Designing a nanobody against a VapC family toxin

The target is a VapC family toxin from a type II toxin-antitoxin system of an unclassified Moorena.

Target sequence: MRSAIVIAPQNLIELWNVCTRPSKNNGLGFTLSQTKAEIDRLKRLFVFIPDTHKIYSEWEKLVTIYEVKGVKVHDARLVAFMKVHDLSHILSFNIRDFRRFGDEVIPVHPKDIFDTTE

The site is a largely nonpolar patch of loops, bordered by helices that carry charged side chains. The binder is a nanobody of 112 residues, numbered sequentially along the chain rather than by an antibody convention.

Starting design: EVQLVESGGGLVQAGGSLRLSCVASGINISNNAMAWYRQPPGNERDWVATIFREATFYADSVKGRFTVSRDNAKNTLYLQMNSLEPEDTATYYCWDQLTTIWGQGTLVTVSS

Folding the sequences together gives this model.
């Protein structure tokens, strides 16, 4: 196991979305206070690294090279974050979505790290 | 009460070095991710470096010039700044990821 796994702003933003979405809409139905507590818990477990100015230009290169379309552009943004920070591992709920990027990144599902039951 | 107190800032000529310190009280920083941020005059606060256990991470603008470290016995975070440039002029802040507490900052001025 590596000594640290990085969490991006995008991971936390996506978590906020899932936490606050109603249970009937495939969310957790959390209050804002509960959601903030989950954000804080992830920051205890992972190293938060903020976005930088270079992420957009790297994202543009990736979506062009890999011909990324639709909602998958958001996965490409996370790969751009990884490349800008020279990181190999990133959290994702959608591990399969990163396969098109080959060996550039290694996605890690939160359940493989947390003691969670989904 | 949790406090982070930065020190070591000052005036230095370009090419020079400074070491910043951040003494923590009320928390044990050995298990926390700790970071340095800086706020250049008239600009937003920018991330500089993070340490978590033995892993360190740096903004591109400071890689190879700055080193973040921690002395757990002294509950103190350090930032060694070498090859300083005028663009490094800023108020430097210590930050604790767990509590989200900031220090009061220490001013670094790099003259050309």
């Amino acid at each position: 196991m590596r000594s640290a796994i990085v969490i991006a702003p995008q991971n936390l933003i996506e978590l906020w979305n899932v936490c606050t979405r109603p249970s009937k809409n495939n969310g957790l139905g959390f209050t804002l206070s509960q959601t903030k507590a989950e954000i804080d818990r992830l920051k205890r477990l992972f190293v938060f690294i903020p976005d930088t100015h270079k992420i957009y230009s790297e994202w543009e290169k990736l979506v062009t090279i890999y011909e990324v379309k639709g909602v998958k552009v958001h996965d490409a943004r996370l790969v751009a974050f990884m490349k800008v920070h020279d990181l190999s591992h990133i959290l994702s709920f959608n591990i399969r979505d990163f396969r098109r990027f080959g060996d550039e990144v290694i996605p890690v599902h939160p359940k493989d790290i947390f003691d969670t039951t989904e | 009460e949790v406090q982070l107190v930065e020190s070591g800032g000052g005036l230095v000529q370009a090419g020079g070095s400074l070491r910043l310190s951040c003494v923590a009280s009320g928390i044990n920083i050995s298990n926390n991710a700790m970071a340095w941020y800086r706020q250049p005059p008239g600009n937003e606060r920018d991330w500089v470096a993070t340490i978590f256990r033995e892993a360190t991470f740096y903004a591109d603008s400071v890689k190879g010039r700055f080193t973040v470290s921690r002395d757990n016995a002294k509950n103190t975070l350090y930032l060694q700044m070498n090859s300083l440039e005028p663009e490094d002029t800023a108020t430097y802040y210590c930050w604790d990821q767990l509590t989200t507490i900031w220090g009061q900052g220490t001013l670094v001025t790099v003259s050309s």

At the start, the binder's CDR2 residues Phe52 and Phe57 cover the patch around target Val47. In its framework, Trp47 rests on target Ile49, Pro50 and His85, and Asp60 forms a salt bridge with target Lys54. In CDR3, Gln97 hydrogen-bonds to the target backbone at Lys43, Phe46 and Phe48.

All structures here are computer models, and the binding outcomes are predicted from them, not measured. Each trial mutates the template, meaning the best design so far, and is compared with it.

Trial 1. Phe52Ser replaces a CDR2 ring that lies against target Ala4 and Val47. The variant ranks lower, and the starting design remains the template. The model finds no reliable placement for the binder. Serine is probably too small and polar to cover these nonpolar side chains.

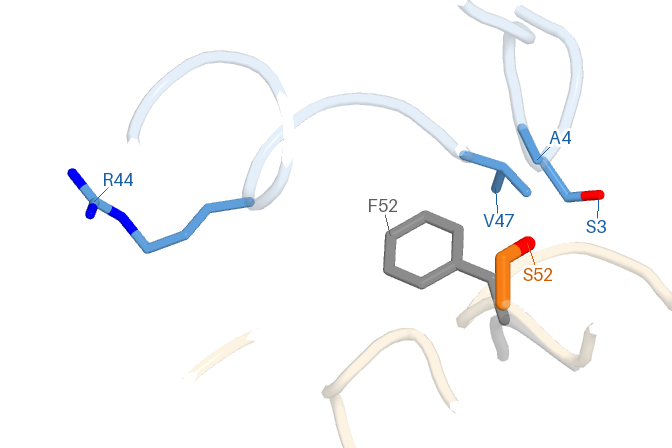
Phe52Ser laid onto the template's pose near target Ala4 and Val47, with the old side chain gray, the new one orange and target residues blue. Each close-up shows one of several predicted models, with close polar atoms joined by dashes; the text goes by what most predictions agree on, which may be fewer bonds.

Trial 2. Ala55Pro changes a CDR2 residue that only grazes target Ala4. Computed binding goes down, and the mutation is dropped. No dependable complex emerges. So light a contact explains little, but proline restricts the backbone and may distort the loop.

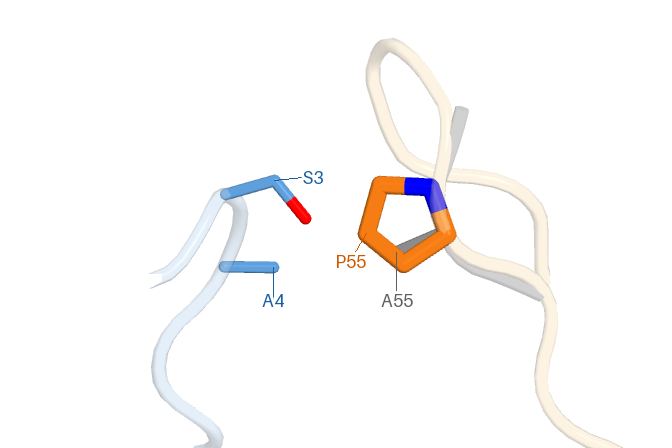
Ala55Pro overlaid on the template's pose, beside target Ser3 and Ala4.

Trial 3. Leu98Ile alters a CDR3 residue that leans on target Arg44. The variant scores above the starting design and becomes the template. Ile98 touches both Arg44 and Lys43 of the target. These side chains have nonpolar stems beneath their charged tips, and isoleucine's branching may fit the stems better.

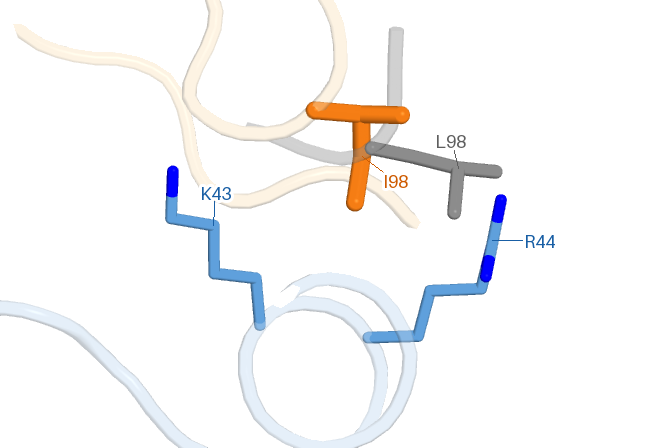
Leu98Ile with target Lys43 and Arg44.

Trial 4. Phe57Tyr adds a hydroxyl to the CDR2 ring nestled among target Val6, Val47, Ile49 and Leu87. The modelled interaction gets much weaker, so Phe57 stays. The binder's position becomes uncertain. All four neighbours are hydrocarbon side chains, which likely leave the hydroxyl with little room and no hydrogen-bond partner.

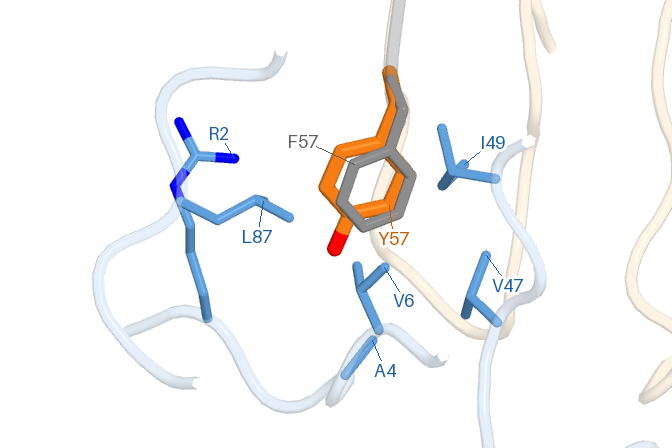
Phe57Tyr set on the template's pose, among target Val6, Val47, Ile49 and Leu87.

Trial 5. Phe52Met puts a flexible chain in place of the ring, which in this template contacts target Val47. The two designs rank about level, and the template is unchanged. Met52 keeps Val47 and also reaches target Leu45. It seems to supply the nonpolar cover that serine could not, with no net advantage here.

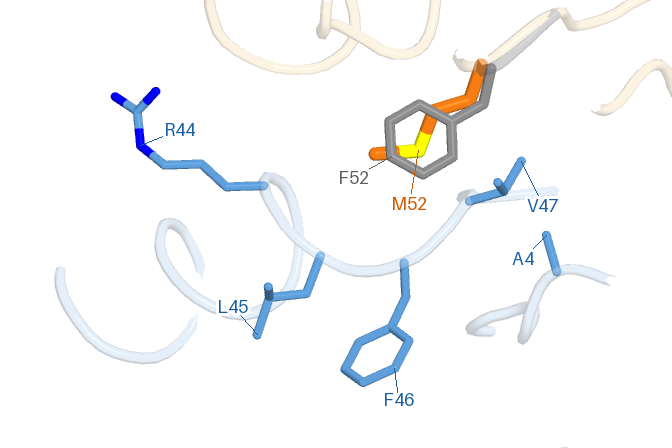
Phe52Met with target Leu45, Phe46 and Val47.

Trial 6. Ile98Arg places a positive charge on the residue lying along target Lys43 and Arg44. This variant is expected to be a far weaker binder and is set aside. It has no well-defined pose. Repulsion from the two positive target residues is a plausible cause, along with the loss of isoleucine's compact fit.

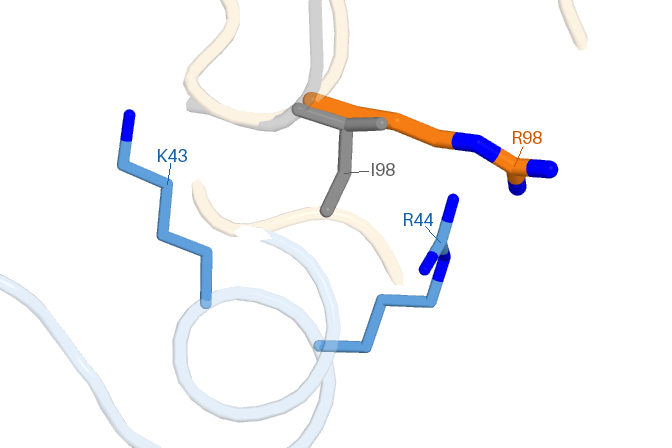
Ile98Arg superimposed on the template's pose, next to target Lys43 and Arg44.

Trial 7. Phe57Asp swaps the ring among target Val6, Val47, Ile49 and Leu87 for a short acid. It scores far below the template and is not kept. The model cannot settle on a complex. Aspartate would leave much of the pocket empty and bring a charge into surroundings that cannot compensate for the water it sheds.

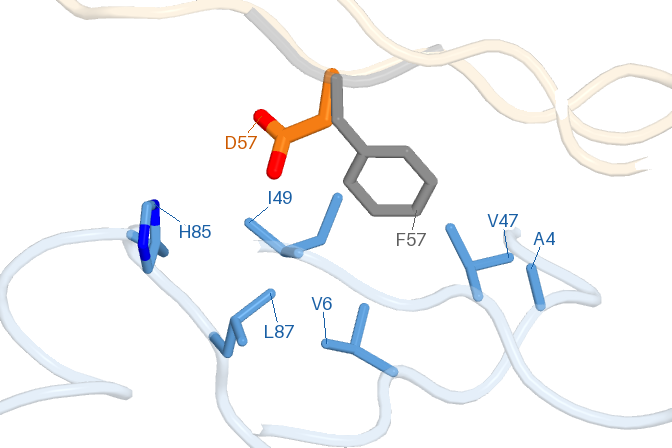
Phe57Asp placed on the template's pose, with target Val6, Val47, Ile49 and Leu87.

Trial 8. Thr50Ser + Phe52Met + Arg53Tyr changes three CDR2 residues. Thr50 touches target Ile49, Phe52 touches target Val47, and Arg53 has no consistent partner. Computed binding goes up, and all three mutations enter the template. Ser50 brushes target Val47 and Phe48, Met52 spreads across Ala4, Leu45, Phe46 and Val47, and Tyr53 lies against Arg2. Binder Ala33 and Ala55 also gain contacts, with target Val47 and Ala4 respectively. The loop appears to seat more fully, but no single mutation can take the credit, and Phe52Met alone was neutral.

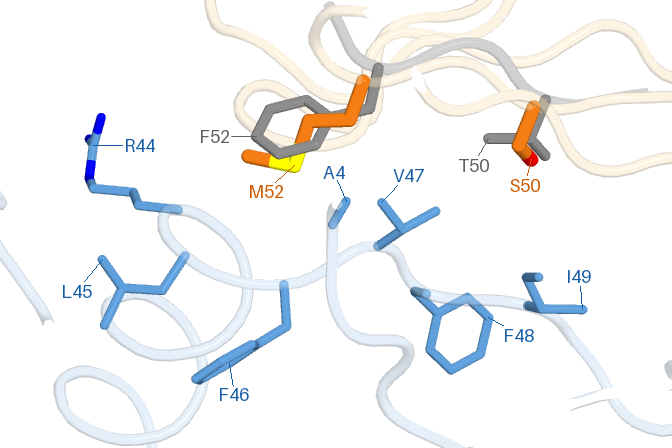
Phe52Met and Thr50Ser with target Ala4, Leu45, Phe46, Val47, Phe48 and Ile49.

Trial 9. Phe57Met + Gln97Glu + Ile98Glu alters both CDR2 and CDR3. Phe57 fills its pocket, Gln97 bonds to the target backbone and touches Val47 and Phe48, and Ile98 now contacts only target Arg44. The combination ranks far lower and is discarded. No trustworthy pose is found. Glutamate lacks glutamine's side-chain hydrogen-bond donor, and methionine may fill the pocket poorly, but the effects cannot be separated. Acids beside target Lys43 and Arg44 do not rescue this combination.

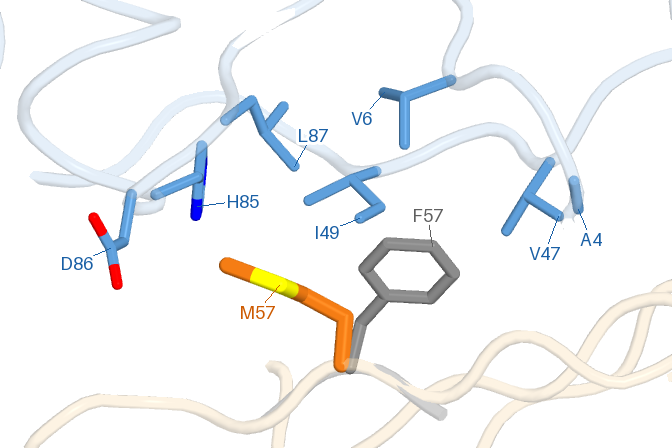
Phe57Met shown on the template's pose, amid target Val6, Val47, Ile49 and Leu87.

Trial 10. Met52Phe restores the original ring where methionine now touches target Ala4, Leu45, Phe46 and Val47. Computed binding falls sharply, so Met52 stays. The binder loses its defined placement. The two residues were equivalent in trial 5, which suggests that the loop with Ser50 and Tyr53 sits in a way that accommodates a flexible chain but not a rigid ring.

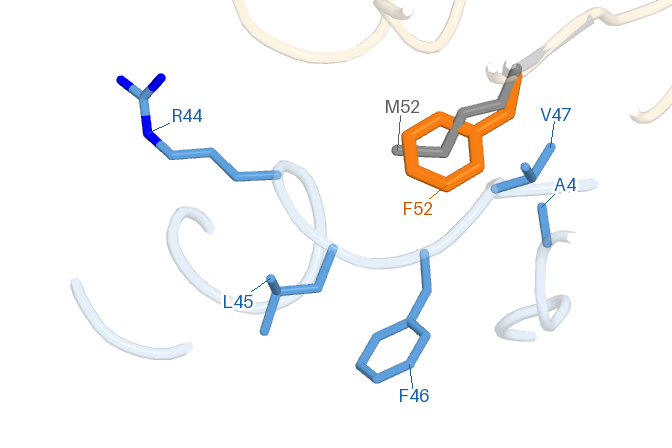
Met52Phe overlaid on the template's pose, near target Ala4, Leu45, Phe46 and Val47.

Trial 11. Glu54Ile replaces a CDR2 acid that rests against target Met1. The variant scores well below the template and is dropped. Its docking is unresolved. The Met1 contact does not explain this large loss, though a side chain that branches so near the backbone may disfavor the loop's shape.

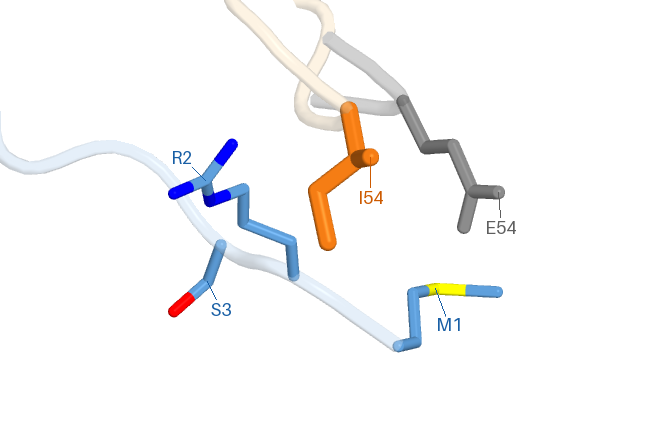
Glu54Ile laid onto the template's pose, beside target Met1, Arg2 and Ser3.

Trial 12. Phe57Tyr is tried on the remodelled CDR2, where the ring still contacts target Val6, Val47, Ile49 and Leu87. A much weaker binder is expected, and the template holds. Once more there is no convincing pose. The same result in two backgrounds supports the inference that this pocket cannot accommodate the hydroxyl.

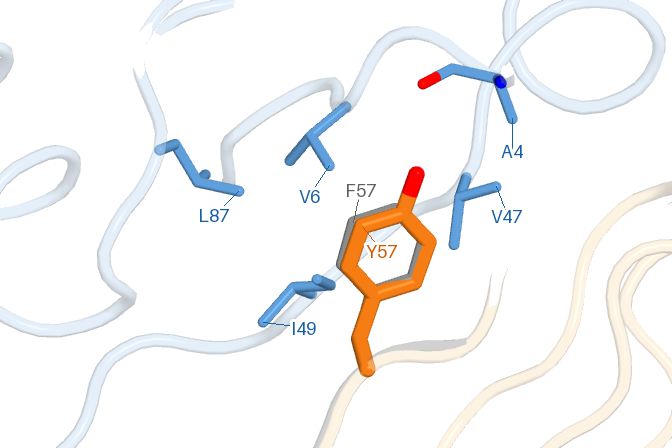
Phe57Tyr superimposed on the template's pose, with target Ala4, Val6, Val47, Ile49 and Leu87.

Trial 13. Phe57Trp enlarges the ring held by those same four target residues. The modelled interaction gets far weaker, and the mutation is not retained. Trp57 keeps target Val6, Val47 and Ile49 and adds Ala4, but loses Leu87, while binder Ala55 loses its contact with Ala4. The larger ring probably sits less deeply and displaces the neighbouring loop, so size seems to matter as well as nonpolar character.

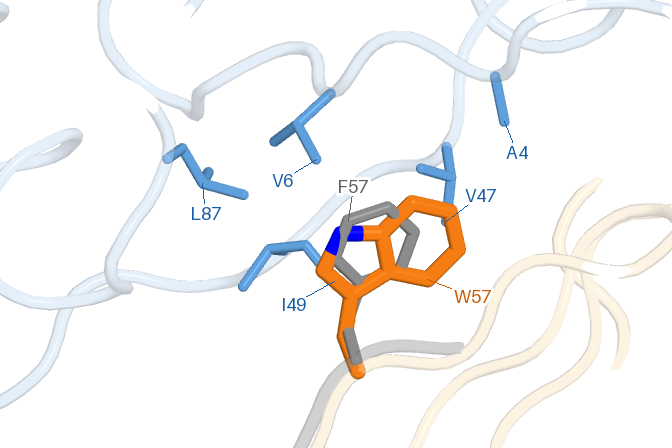
Phe57Trp with target Ala4, Val6, Val47, Ile49 and Leu87.

Trial 14. Ala33Trp puts a large ring in CDR1, where a methyl group meets target Val47. It ranks far below the template, which keeps Ala33. The model gives no credible arrangement of the two proteins. If alanine already reaches the target, tryptophan likely has too little space and pushes the surfaces apart.

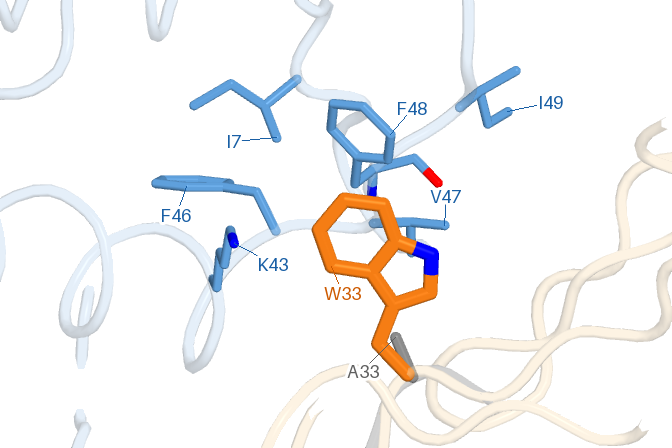
Ala33Trp set on the template's pose, near target Phe46, Val47, Phe48 and Ile49.

Trial 15. Met52Leu substitutes a branched side chain for the one spanning target Ala4, Leu45, Phe46 and Val47. Computed binding goes down, and methionine is retained. Leu52 touches only Val47, and binder Tyr53, Glu54 and Ala55 lose their respective contacts with target Arg2, Met1 and Ala4. Methionine's reach and flexibility appear to help hold this whole stretch of CDR2 against the target.

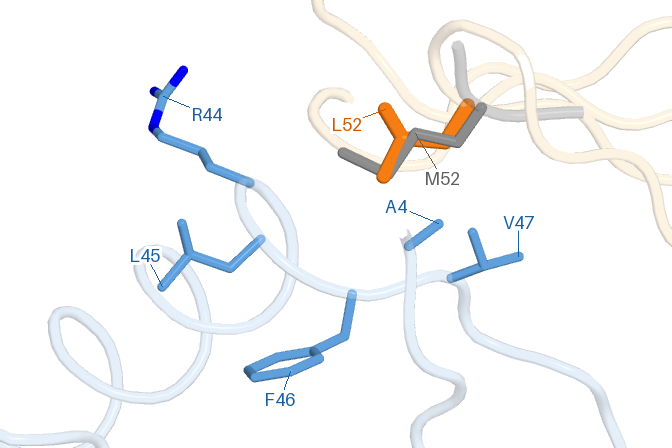
Met52Leu with target Ala4, Leu45, Phe46 and Val47.

Trial 16. Ser50Asp + Glu54Thr + Phe57Ile changes a serine lightly touching target Val47 and Phe48, the acid against target Met1, and the pocket ring. The variant scores far below the template, and none of the mutations is kept. Its pose is undetermined. A charge near nonpolar residues, an altered loop and an underfilled pocket are all possible causes, and this trial cannot distinguish them.

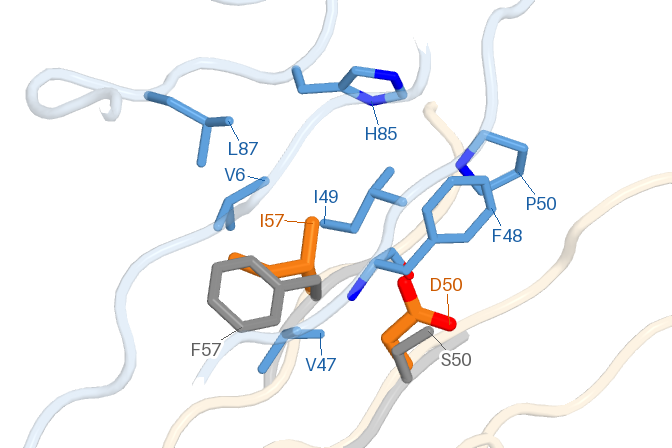
Phe57Ile and Ser50Asp placed on the template's pose, with target Val6, Val47, Phe48, Ile49 and Leu87.

Trial 17. Ala55Ser adds a hydroxyl to the small residue resting on target Ala4. The modelled interaction gets stronger, and this variant becomes the template. Ser55 keeps the contact and hydrogen-bonds to the Ala4 backbone. Binder Tyr53 now touches Ala4 too, and Glu54 forms a backbone-to-backbone hydrogen bond with target Arg2. This hydroxyl, unlike one at position 57, has a partner, and it probably secures CDR2 along the target's N-terminal segment.

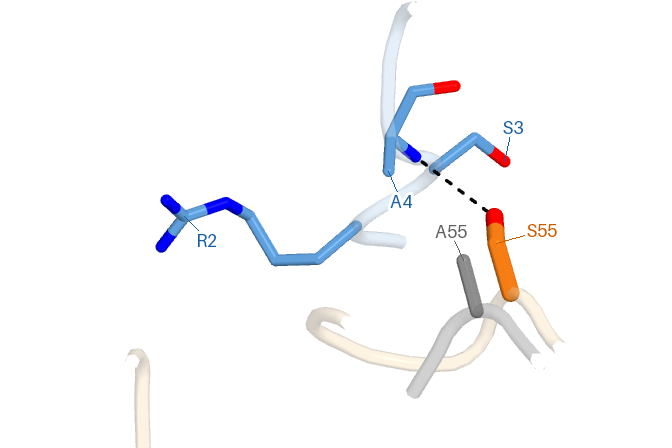
Ala55Ser with target Arg2, Ser3 and Ala4.

Trial 18. Ala33Val + Tyr53Lys + Glu54His spans CDR1 and CDR2. Ala33 touches target Val47, Tyr53 hydrogen-bonds to target Arg2 and lies against it and Ala4, and Glu54 pairs with the Arg2 backbone. Computed binding drops steeply, leaving the template as it is. No clear pose results. Valine may crowd Val47, lysine may repel Arg2, and histidine may change the loop, but none is tested alone.

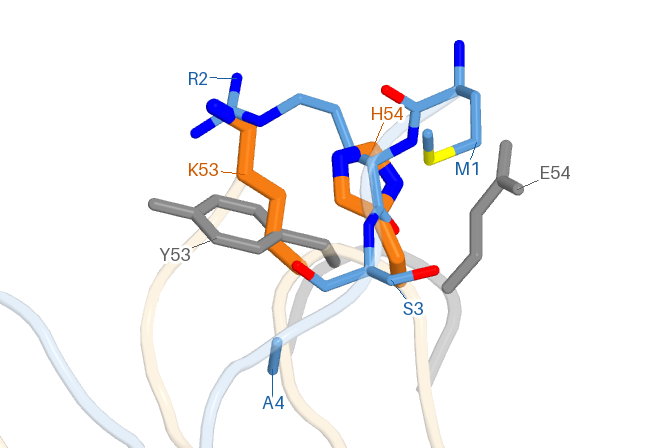
Tyr53Lys and Glu54His overlaid on the template's pose, near target Met1, Arg2, Ser3 and Ala4.

Trial 19. Tyr53Glu puts an acid in place of the ring that bonds to target Arg2 and covers it and Ala4. The variant ranks lower, so Tyr53 stays. Glu53 makes no lasting contact, and the backbone bond between binder Glu54 and Arg2 disappears. New contacts, from binder Tyr37 to target Pro50 and from Ile98 to target Lys43, do not compensate. Tyrosine's broad face and hydroxyl seem to suit Arg2 better than an opposite charge does.

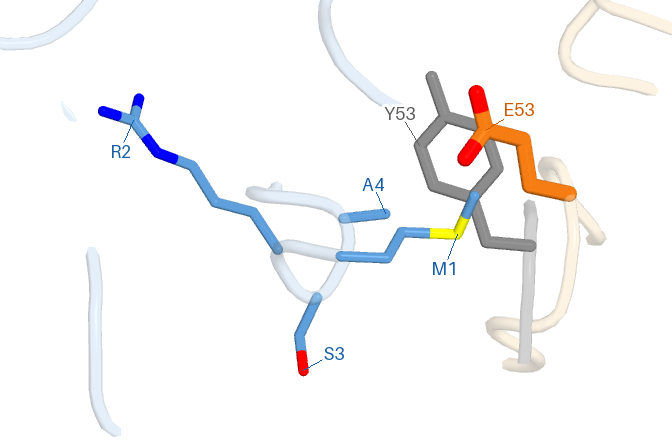
Tyr53Glu with target Met1, Arg2, Ser3 and Ala4.

The best design overall comes from trial 17 and carries Thr50Ser + Phe52Met + Arg53Tyr + Ala55Ser + Leu98Ile. It ranks far above the starting design, although its predicted interface is only moderately certain.

Final design: EVQLVESGGGLVQAGGSLRLSCVASGINISNNAMAWYRQPPGNERDWVASIMYESTFYADSVKGRFTVSRDNAKNTLYLQMNSLEPEDTATYYCWDQITTIWGQGTLVTVSS

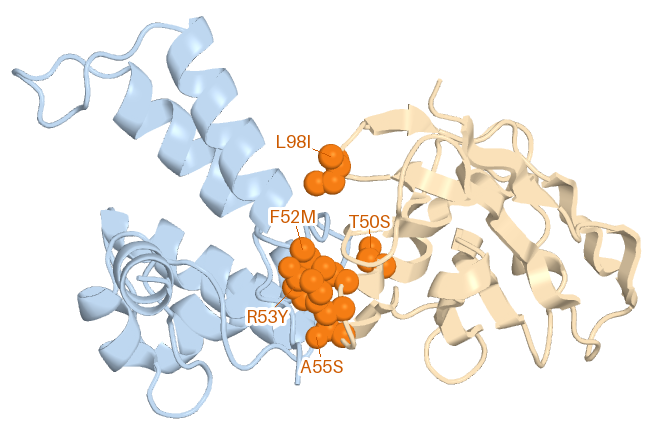
The whole final complex, with the target pale blue, the binder pale orange and the side chains that differ from the start shown as orange spheres.

The predictions favor closely fitted nonpolar side chains at the centre of this site. Binder position 57 wants phenylalanine among target Val6, Val47, Ile49 and Leu87. With Ser50 and Tyr53 in place, position 52 does best with methionine. Position 33 is best left small, and isoleucine is preferred at 98, against target Arg44.

At the edge, the predictions favor hydrogen bonds to the target's N-terminal segment, made by binder Tyr53, Ser55 and the backbone of Glu54. The modelled interface also rests on binder Gln97 bonding to the target backbone, Trp47 covering target Ile49, Pro50 and His85, and salt bridges from binder Asp60 and Lys63 to target Lys54 and Asp86 respectively. No trial isolates these four binder residues, so their worth is inferred from contacts alone.

The predictions argue against a hydroxyl, an acid or extra bulk at binder position 57, a large ring at 33, and arginine at 98. Within the rest of CDR2, they disfavor serine or leucine at 52, phenylalanine there once the loop is remodelled, glutamate at 53, isoleucine at 54 and proline at 55.